# Mutating an antibody Fv against a ParB N-terminal domain-containing protein

The target is a ParB N-terminal domain-containing protein from Cyanophyceae.

Target sequence: MKLQTKLIAVKRINSSTARSSFSADEIEQVANLIVNAEGIINPIILRQHSLESYEVVDGHFEYHAAVRAKEISLLKGETVQAIILEPENEEILLEQVSILRRILLHHSHLQPHLP

Starting Fv, numbered sequentially along each chain: VH: EVQLVQSGPELKKPGASVKVSCKASGYTFTKYKINWVRQAPGQGLEWMGWINIARGKLTYADDFKGRFVFSLDTSVSTAYLQISSLKAEDTAVYYCERYGYPINWGQGTLVTVSS VL: DIQVTQSPSSLSASVGDRVTITCITSTDIGNNLNWYQQKPGKVPKLLISGAKFLQPGVPSRFSGSGSGTDFTLTISSLQPEDVATYYCLQYKKGLSTFGQGTKVEIK

Backbone model:
């Protein structure tokens, strides 16, 4: 199966993190960018738990920005780009997530907000 | 409707072999993983390992490396557990479980090993 | 392997009581924990996935909480049909471990 980005309703997405774990100013800034672009360029990585619920696996900041975007504009912030982990490729995608996070932290040593 | 139908109970002598089948229906067999779970009489659940069918990858828990072999026949959507050199302590119910949304269990296969 | 310690091993409670079962893992597993119910003579049934996501058809008196290493299954008001053994399963990084189980009985 080829990897695809899907539009997922923000109301169906859940995160293990609180919005207060992130800078309120950065959340607001990115939320306005999401509203203006009607989307986000970095897909949120999700695991599905039911037809109506998804768990954020990676992209917690992006998730909270998308929640705020929905609060700003219900219509333009209703959905967000996501990649859904499927059983057949979950391990490979999680390995990719792990490696790409490590590379970003290595090259972004002056960004203390990166998890 | 997703169904996992396992083969019937087995009565074996020590030193024999047994092969438990788990036939899947109602979904695309190759898009999911199959877990194997053991439950000895009066005991808790033990995770034995899993098969990622699409990737052809087998993973065994440490206690089940050796006499326990997972296999599959995708032409009939069936997963197998083979146990060689049966011992009395292998007496248990063996379950197959489909990992992924939604999760489903087979009905279990009782393997009894006695002299 | 990640160790999972489930407690208590058994409990006895009255109908209507609040019941709490815990699982503690030896390392941080994020939310990679499921809760299963196995009624006597039956196959296990998934109640909660991802630590807190209630499965369709599971009564709302069941809830899950926690993350990291400490996890809790709560039955807000125990019912007679909840007599079962409950198991947690950690599934971090493709290797899984069941807790030892908690047998729940009615007084």
């Amino acid at each position: 199966m080829k990897l695809q980005t899907k539009l997922i309703a923000v109301k169906r997405i859940n995160s293990s993190t609180a919005r207060s774990s992130f800078s309120a100013d950065e959340i607001e800034q990115v939320a306005n960018l999401i509203v203006n672009a009607e989307g986000i360029i970095n897909p949120i990585i999700l695991r599905q738990h039911s037809l109506e619920s998804y768990e954020v696996v990676d992209g917690h900041f992006e998730y909270h920005a998308a929640v705020r975007a929905k609060e700003i504009s219900l219509l333009k912030g209703e959905t967000v780009q996501a990649i859904i982990l499927e059983p057949e490729n979950e391990e490979i995608l999680l390995e990719q997530v792990s490696i790409l996070r490590r590379i970003l932290l290595h090259h972004s040593h002056l960004q203390p907000h990166l998890p | 409707e997703v169904q996992l139908v396992q083969s019937g109970p087995e009565l074996k002598k020590p030193g024999a072999s047994v092969k438990v089948s788990c036939k899947a229906s109602g979904y695309t067999f190759t898009k999911y993983k199959i877990n194997w779970v053991r439950q000895a009489p009066g005991q808790g659940l033990e995770w034995m390992g899993w098969i990622n069918i699409a990737r052809g990858k087998l993973t065994y828990a440490d206690d089940f490396k050796g006499r326990f072999v997972f296999s599959l026949d995708t032409s009939v959507s069936t997963a197998y557990l083979q146990i060689s050199s049966l011992k009395a302590e292998d007496t248990a119910v063996y379950y197959c479980e489909r990992y992924g949304y939604p999760i489903n269990w087979g009905q279990g296969t009782l393997v009894t090993v006695s002299s | 392997d990640i160790q999972v310690t489930q407690s208590p091993s058994s409990l006895s409670a009255s109908v209507g009581d609040r019941v709490t079962i815990t699982c503690i893992t030896s390392t941080d597993i994020g939310n990679n924990l499921n809760w299963y119910q196995q009624k006597p003579g039956k196959v296990p049934k998934l109640l909660i996935s991802g630590a807190k996501f209630l499965q369709p058809g599971v009564p709302s008196r069941f809830s899950g909480s926690g993350s990291g290493t400490d996890f809790t299954l709560t039955i807000s008001s125990l019912q007679p049909e909840d007599v079962a053994t409950y198991y947690c399963l950690q599934y971090k990084k493709g290797l899984s471990t069941f807790g030892q189980g908690t047998k729940v009985e009615i007084k």

All structures and effects on binding described here were predicted by computation, and none was measured experimentally.

## 1. Heavy-chain G100L and light-chain S49L

Heavy-chain Gly100, in CDR-H3, grazed target Pro87, while light-chain Ser49, a framework residue, lay against target His49 and hydrogen-bonded to it. With leucine at both positions, predicted affinity fell sharply, and the starting design remained the parent. The mutant could not be placed reliably on the target. Leucine cannot make serine's hydrogen bond, and its bulk may have crowded either site.

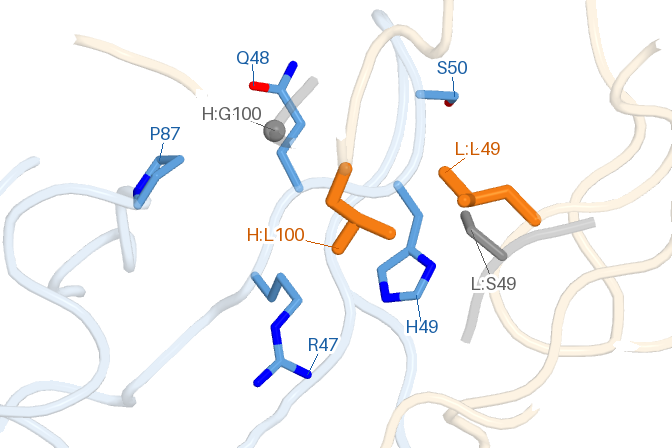
Light-chain S49L and heavy-chain G100L near target His49 and Pro87, with old side chains in gray, new ones in orange and target residues in blue. Each close-up shows one of several predicted models, with close polar atoms joined by dashes; the description keeps to bonds found in a majority of the models.

## 2. Heavy-chain Y101V and light-chain G50S

Heavy-chain Tyr101, in CDR-H3, rested on target His49, Ser50 and Leu51. Light-chain Gly50, in CDR-L2, brushed target His49 and Glu55. The mutations caused a large fall in predicted affinity and were discarded. No dependable binding mode emerged. Valine may have been too short to cover the patch, or serine too large for the glycine's place.

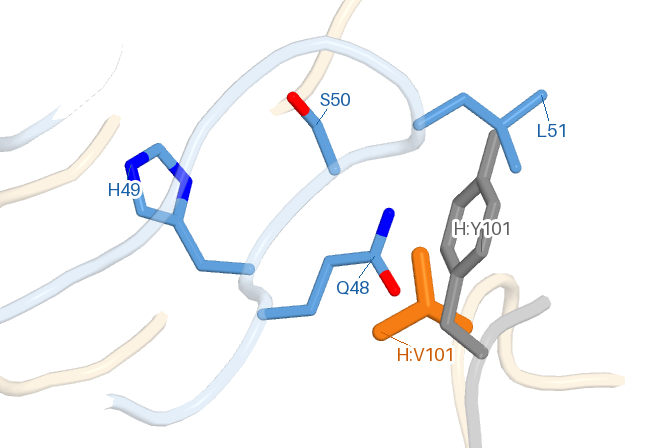
Heavy-chain Y101V beside target Gln48, His49, Ser50 and Leu51.

## 3. Heavy-chain L58P and light-chain N31T

Heavy-chain Leu58, in CDR-H2, had no lasting contact with the target, and light-chain Asn31, in CDR-L1, only skimmed target Ser16 and Glu55. Predicted affinity rose, and this mutant became the parent. Thr31 hydrogen-bonded to target Glu55, heavy-chain Tyr101 gained packing against target Gln48, and Pro58 stayed out of contact. A hydroxyl is a good partner for a carboxylate, but proline may also have helped by stiffening its loop.

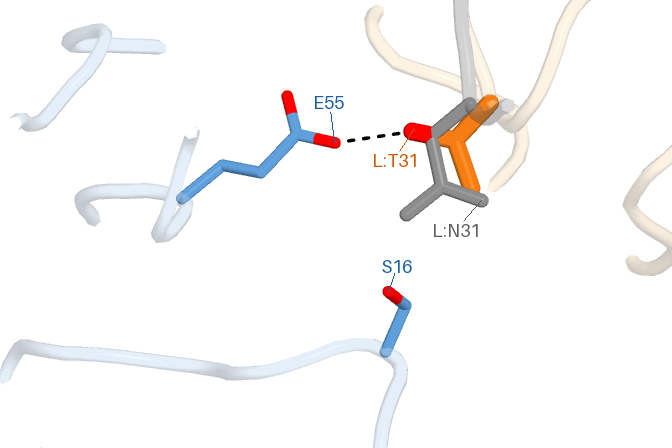
Light-chain N31T with target Ser16 and Glu55.

## 4. Heavy-chain N52D and Y101R

Heavy-chain Asn52, in CDR-H2, hydrogen-bonded to the backbone of target Glu88. Heavy-chain Tyr101 covered target Gln48 through Leu51 and hydrogen-bonded to the Leu51 backbone. Introducing the charges brought a steep fall in predicted affinity, so the parent was kept. The complex had no convincing arrangement. Aspartate may have been repelled by the target's nearby glutamates, and arginine may have suited the largely uncharged patch poorly.

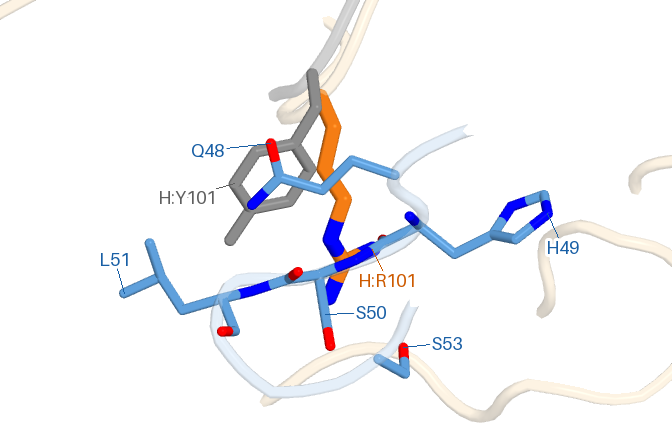
Heavy-chain Y101R overlaid on the parent's pose, near target Gln48 through Leu51.

## 5. Heavy-chain K31Y and K33D

In heavy-chain CDR-H1, Lys31 lightly touched target Met1, Pro87 and Glu88, while Lys33 leaned on target Pro87 and formed a salt bridge with Glu91. Predicted affinity fell far below that of the parent, which was retained. The mutant's position on the target was uncertain. Removing both positive charges and adding a negative one probably made the loop a poor match for this acidic surface.

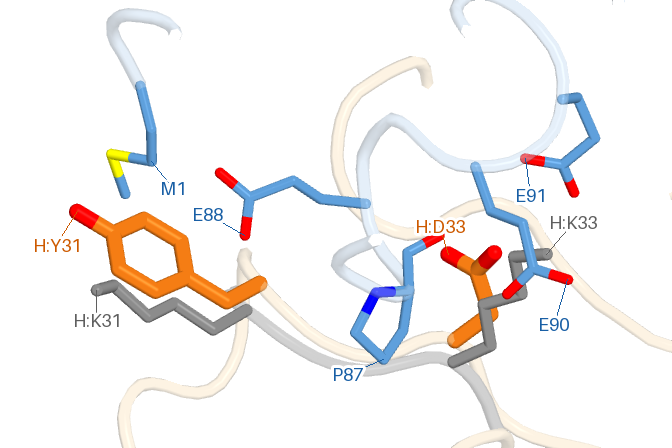
Heavy-chain K31Y and K33D overlaid on the parent's pose, near target Pro87, Glu88, Glu90 and Glu91.

## 6. Heavy-chain R55H and Y101F

Heavy-chain Arg55, in CDR-H2, lay against target Ile92, and heavy-chain Tyr101 still spanned target Gln48 through Leu51. This pair was rejected after a large fall in predicted affinity. Phe101 preserved the packing without the backbone hydrogen bond, but His55 merely grazed target Met1, and the Fv shifted. Heavy-chain Lys33 left target Pro87 and Glu91 to pair with Glu86 and Glu88, and heavy-chain Tyr99 lost its hydrogen bond to target Glu90. The new salt bridges apparently did not compensate for the disrupted interface.

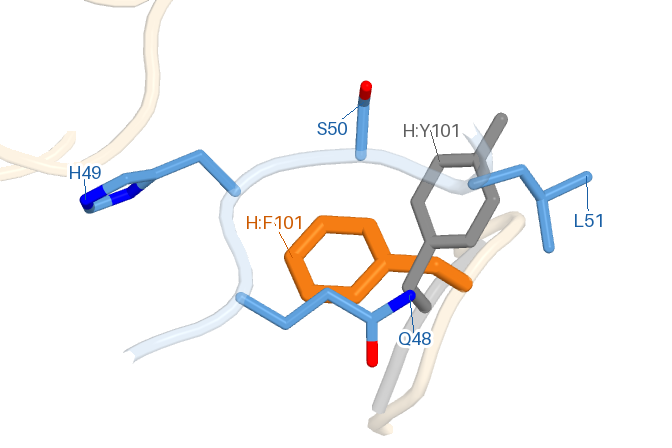
Heavy-chain Y101F beside target Gln48 through Leu51, with the parent overlaid on the mutant's pose.

## 7. Light-chain G30Y and T31N

In light-chain CDR-L1, Gly30 made no persistent target contact, and Thr31 hydrogen-bonded to target Glu55. Predicted affinity fell steeply, leaving the parent in place. Tyr30 gained a hydrogen bond to target Ser16, and Asn31 maintained the one to Glu55, but light-chain Asn32 lost its bond to target Arg47. Replacing the flexible glycine may have distorted the loop, although the contacts alone hardly explain so large a fall.

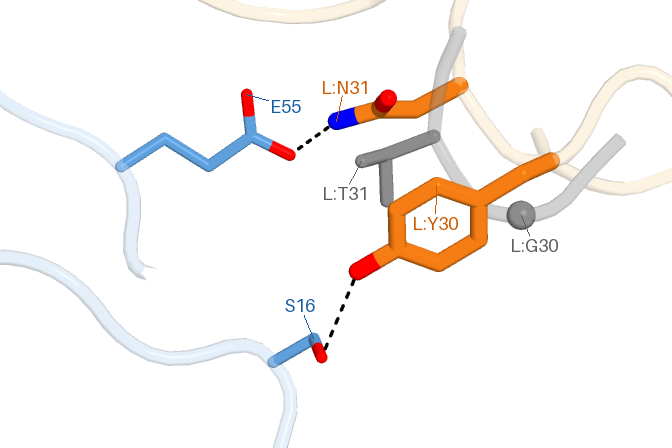
Light-chain G30Y and T31N with target Ser16 and Glu55.

## 8. Heavy-chain Y101L and I103Y

Both mutations lay in heavy-chain CDR-H3, where Tyr101 contacted target Gln48 through Leu51 and Ile103 had no regular target partner. The result was a rise in predicted affinity and a new parent. Leu101 packed against target Gln48, His49 and Ser50 but gave up Leu51, while Tyr103 made no lasting contact. Thus neither a ring nor its hydrogen bond was essential at position 101. The contacts did not explain the gain, which could have come from leucine's fit or from Tyr103 supporting the loop.

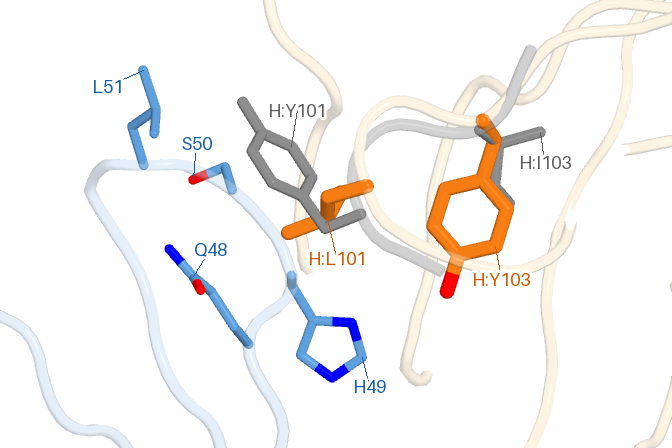
Heavy-chain Y101L and I103Y, shown with target Gln48 through Leu51.

## 9. Heavy-chain K33R and light-chain F53V

Heavy-chain Lys33 contacted target Pro87 and paired with Glu91. Light-chain Phe53, in CDR-L2, nestled against target Asn14, His49, Ser53 and Glu55. A large fall in predicted affinity ruled this mutant out, and no trustworthy complex was obtained. Valine probably could not replace the ring's broad surface, though arginine, despite conserving the charge, may also have fitted badly.

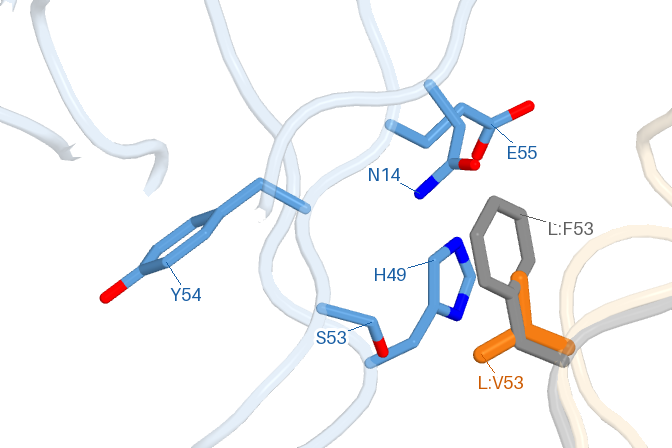
Light-chain F53V overlaid on the parent's pose, among target Asn14, His49, Ser53, Tyr54 and Glu55.

## 10. Heavy-chain K31Y and light-chain F53Y

Heavy-chain Lys31 made glancing contact with target Pro87 and Glu88, and light-chain Phe53 occupied its site beside target His49. With tyrosine at both positions, predicted affinity fell drastically, and the parent was unchanged. The binding mode was unresolved. The site may lack room for a hydroxyl on the ring, but K31Y, shared with mutant 5, could equally have been responsible.

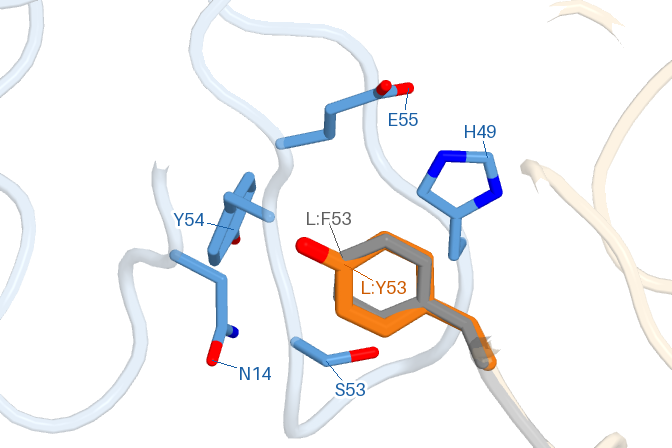
Light-chain F53Y overlaid on the parent's pose, among target Asn14, His49, Ser53, Tyr54 and Glu55.

## 11. Heavy-chain W50V and G56R

In heavy-chain CDR-H2, Trp50 pressed against target Glu91, whereas Gly56 had no stable contact. These mutations raised predicted affinity and were carried forward. Neither new residue consistently touched the target, but heavy-chain Lys33 gained a salt bridge with target Glu90. Removing the bulky indole may have freed the lysine to reach it, and Arg56 may have added longer-range attraction to the acidic surface.

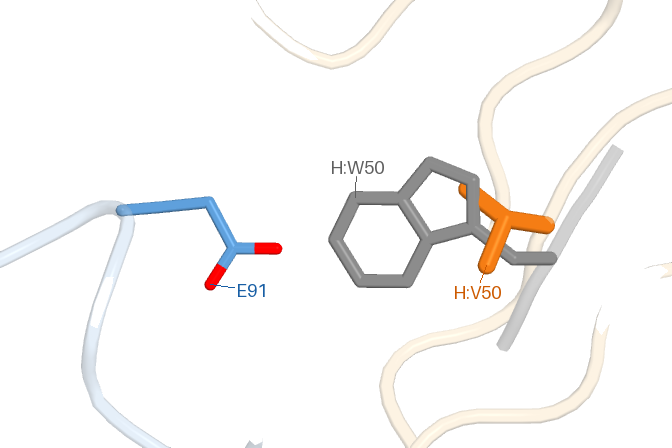
Heavy-chain W50V near target Glu91.

## 12. Heavy-chain Y32M and V50W

Heavy-chain Tyr32, in CDR-H1, packed against target Pro87, while heavy-chain Val50 stood clear of the target. Predicted affinity fell, and mutant 11 remained the parent. Met32 lost the proline contact, and heavy-chain Lys31 settled against target Glu88. Trp50 returned to target Glu91, and the salt bridge from heavy-chain Lys33 to target Glu90 disappeared. This supported the idea that tryptophan hindered the lysine, but losing the ring against Pro87 could also explain the fall.

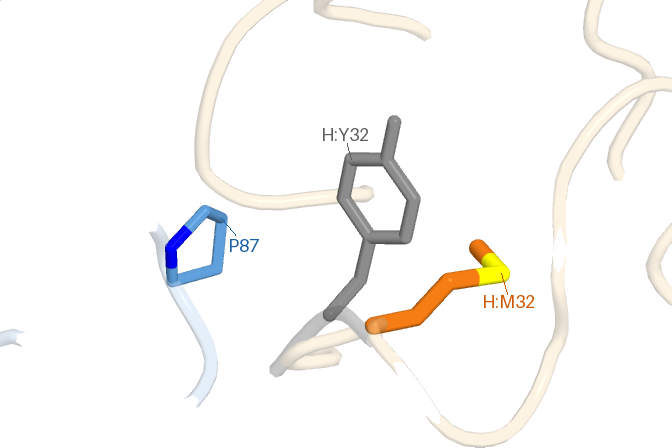
Heavy-chain Y32M beside target Pro87.

## 13. Light-chain N32Q and F53N

Light-chain Asn32, in CDR-L1, hydrogen-bonded to target Arg47, and light-chain Phe53 packed against target Asn14, His49, Ser53 and Glu55. The mutant was set aside because predicted affinity fell sharply. Its placement on the target was unreliable. The longer glutamine may have misaligned the hydrogen bond, and the small, polar asparagine probably filled the ring's site poorly.

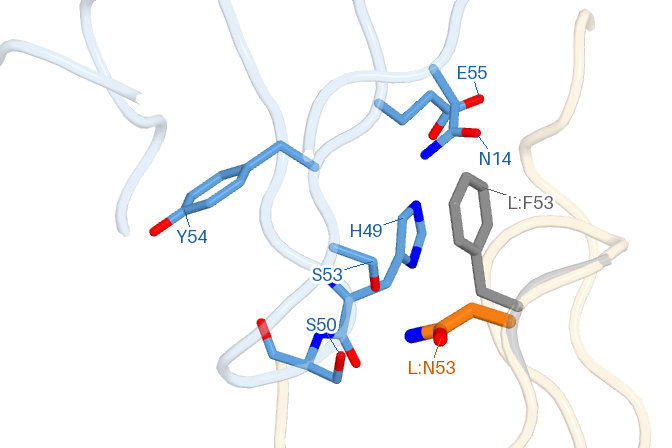
Light-chain F53N overlaid on the parent's pose, near target Asn14, His49, Ser53 and Glu55.

## 14. Heavy-chain R55L and light-chain Y91E

Heavy-chain Arg55 rested on target Ile92, and light-chain Tyr91, in CDR-L3, brushed target Arg47 and His49. Predicted affinity fell, so neither mutation was kept. Leu55 preserved the Ile92 contact, but light-chain Glu91 did not engage the target. Light-chain Asn32 lost its bond to target Arg47, and light-chain Ser49 no longer packed against target His49. The tyrosine may have supported these neighbors, and arginine's charge may also have mattered.

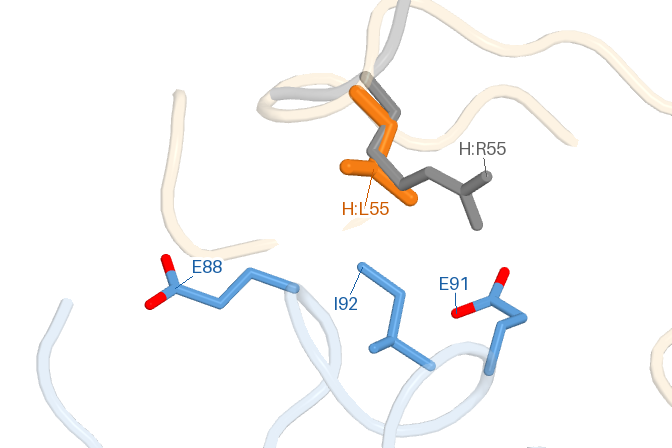
Heavy-chain R55L near target Glu88, Glu91 and Ile92.

## 15. Heavy-chain K33L and light-chain Y91K

Heavy-chain Lys33 lay on target Pro87 and formed salt bridges with Glu90 and Glu91, while light-chain Tyr91 lightly touched target Arg47 and His49. Here predicted affinity fell, and the parent was retained. Leu33 kept only the proline contact, Lys91 found no steady partner, and heavy-chain Tyr99 lost its contacts with target Pro87 and Glu90. Losing the charge pairing was a likely cause, although removing Tyr91 may have contributed.

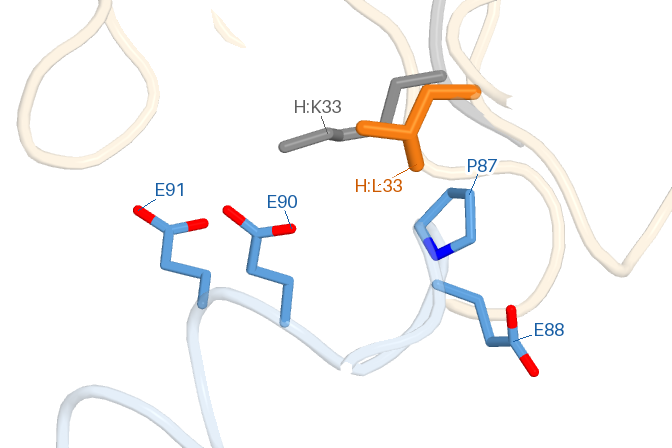
Heavy-chain K33L with target Pro87, Glu88, Glu90 and Glu91.

## The final design

Mutant 11 was the best overall, with predicted affinity far above that of the starting design and an interface modelled with moderate confidence. It carried heavy-chain W50V, G56R, L58P, Y101L and I103Y, and light-chain N31T.

Final sequence: VH: EVQLVQSGPELKKPGASVKVSCKASGYTFTKYKINWVRQAPGQGLEWMGVINIARRKPTYADDFKGRFVFSLDTSVSTAYLQISSLKAEDTAVYYCERYGLPYNWGQGTLVTVSS VL: DIQVTQSPSSLSASVGDRVTITCITSTDIGTNLNWYQQKPGKVPKLLISGAKFLQPGVPSRFSGSGSGTDFTLTISSLQPEDVATYYCLQYKKGLSTFGQGTKVEIK

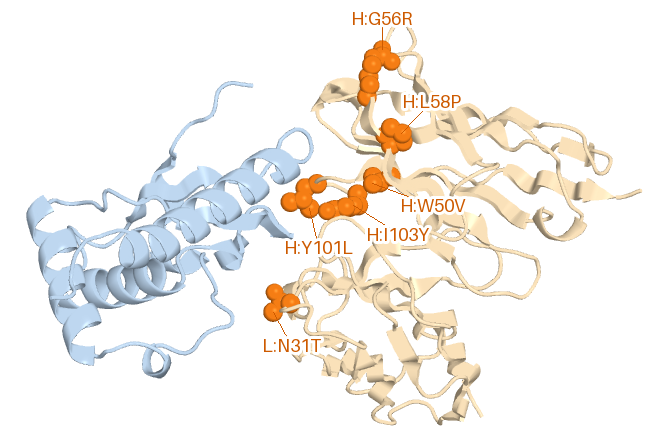
The final complex, with the target in pale blue, the Fv in pale orange and side chains that differ from the start as orange spheres.

## What the target wants from a binder

Because mutations were tested in pairs, preferences at single positions are inferences. At the acidic surface from target Pro87 to Ile92, the predictions favored heavy-chain lysine at 33 for Glu90 and Glu91, with a small side chain at 50. They also favored heavy-chain tyrosines at 32 and 99 against Pro87, a neutral hydrogen-bonding asparagine at 52, and arginine at 55 against Ile92.

Around the target strands bearing Arg47, His49 and Glu55, the predictions favored hydrophobic packing by heavy-chain Leu101 and light-chain Phe53. Polar light-chain side chains supplied the hydrogen bonds: Thr31 to target Glu55, Asn32 to target Arg47, and Ser49 and Gln55 to target His49.

The predictions argued against acidic residues facing the target's glutamates and against losing the heavy-chain lysines at 31 and 33. Bulk at heavy-chain 100 or light-chain 30 and 49, replacement of light-chain Phe53, and charge at light-chain 91 likewise appeared only in mutants with lower predicted affinity.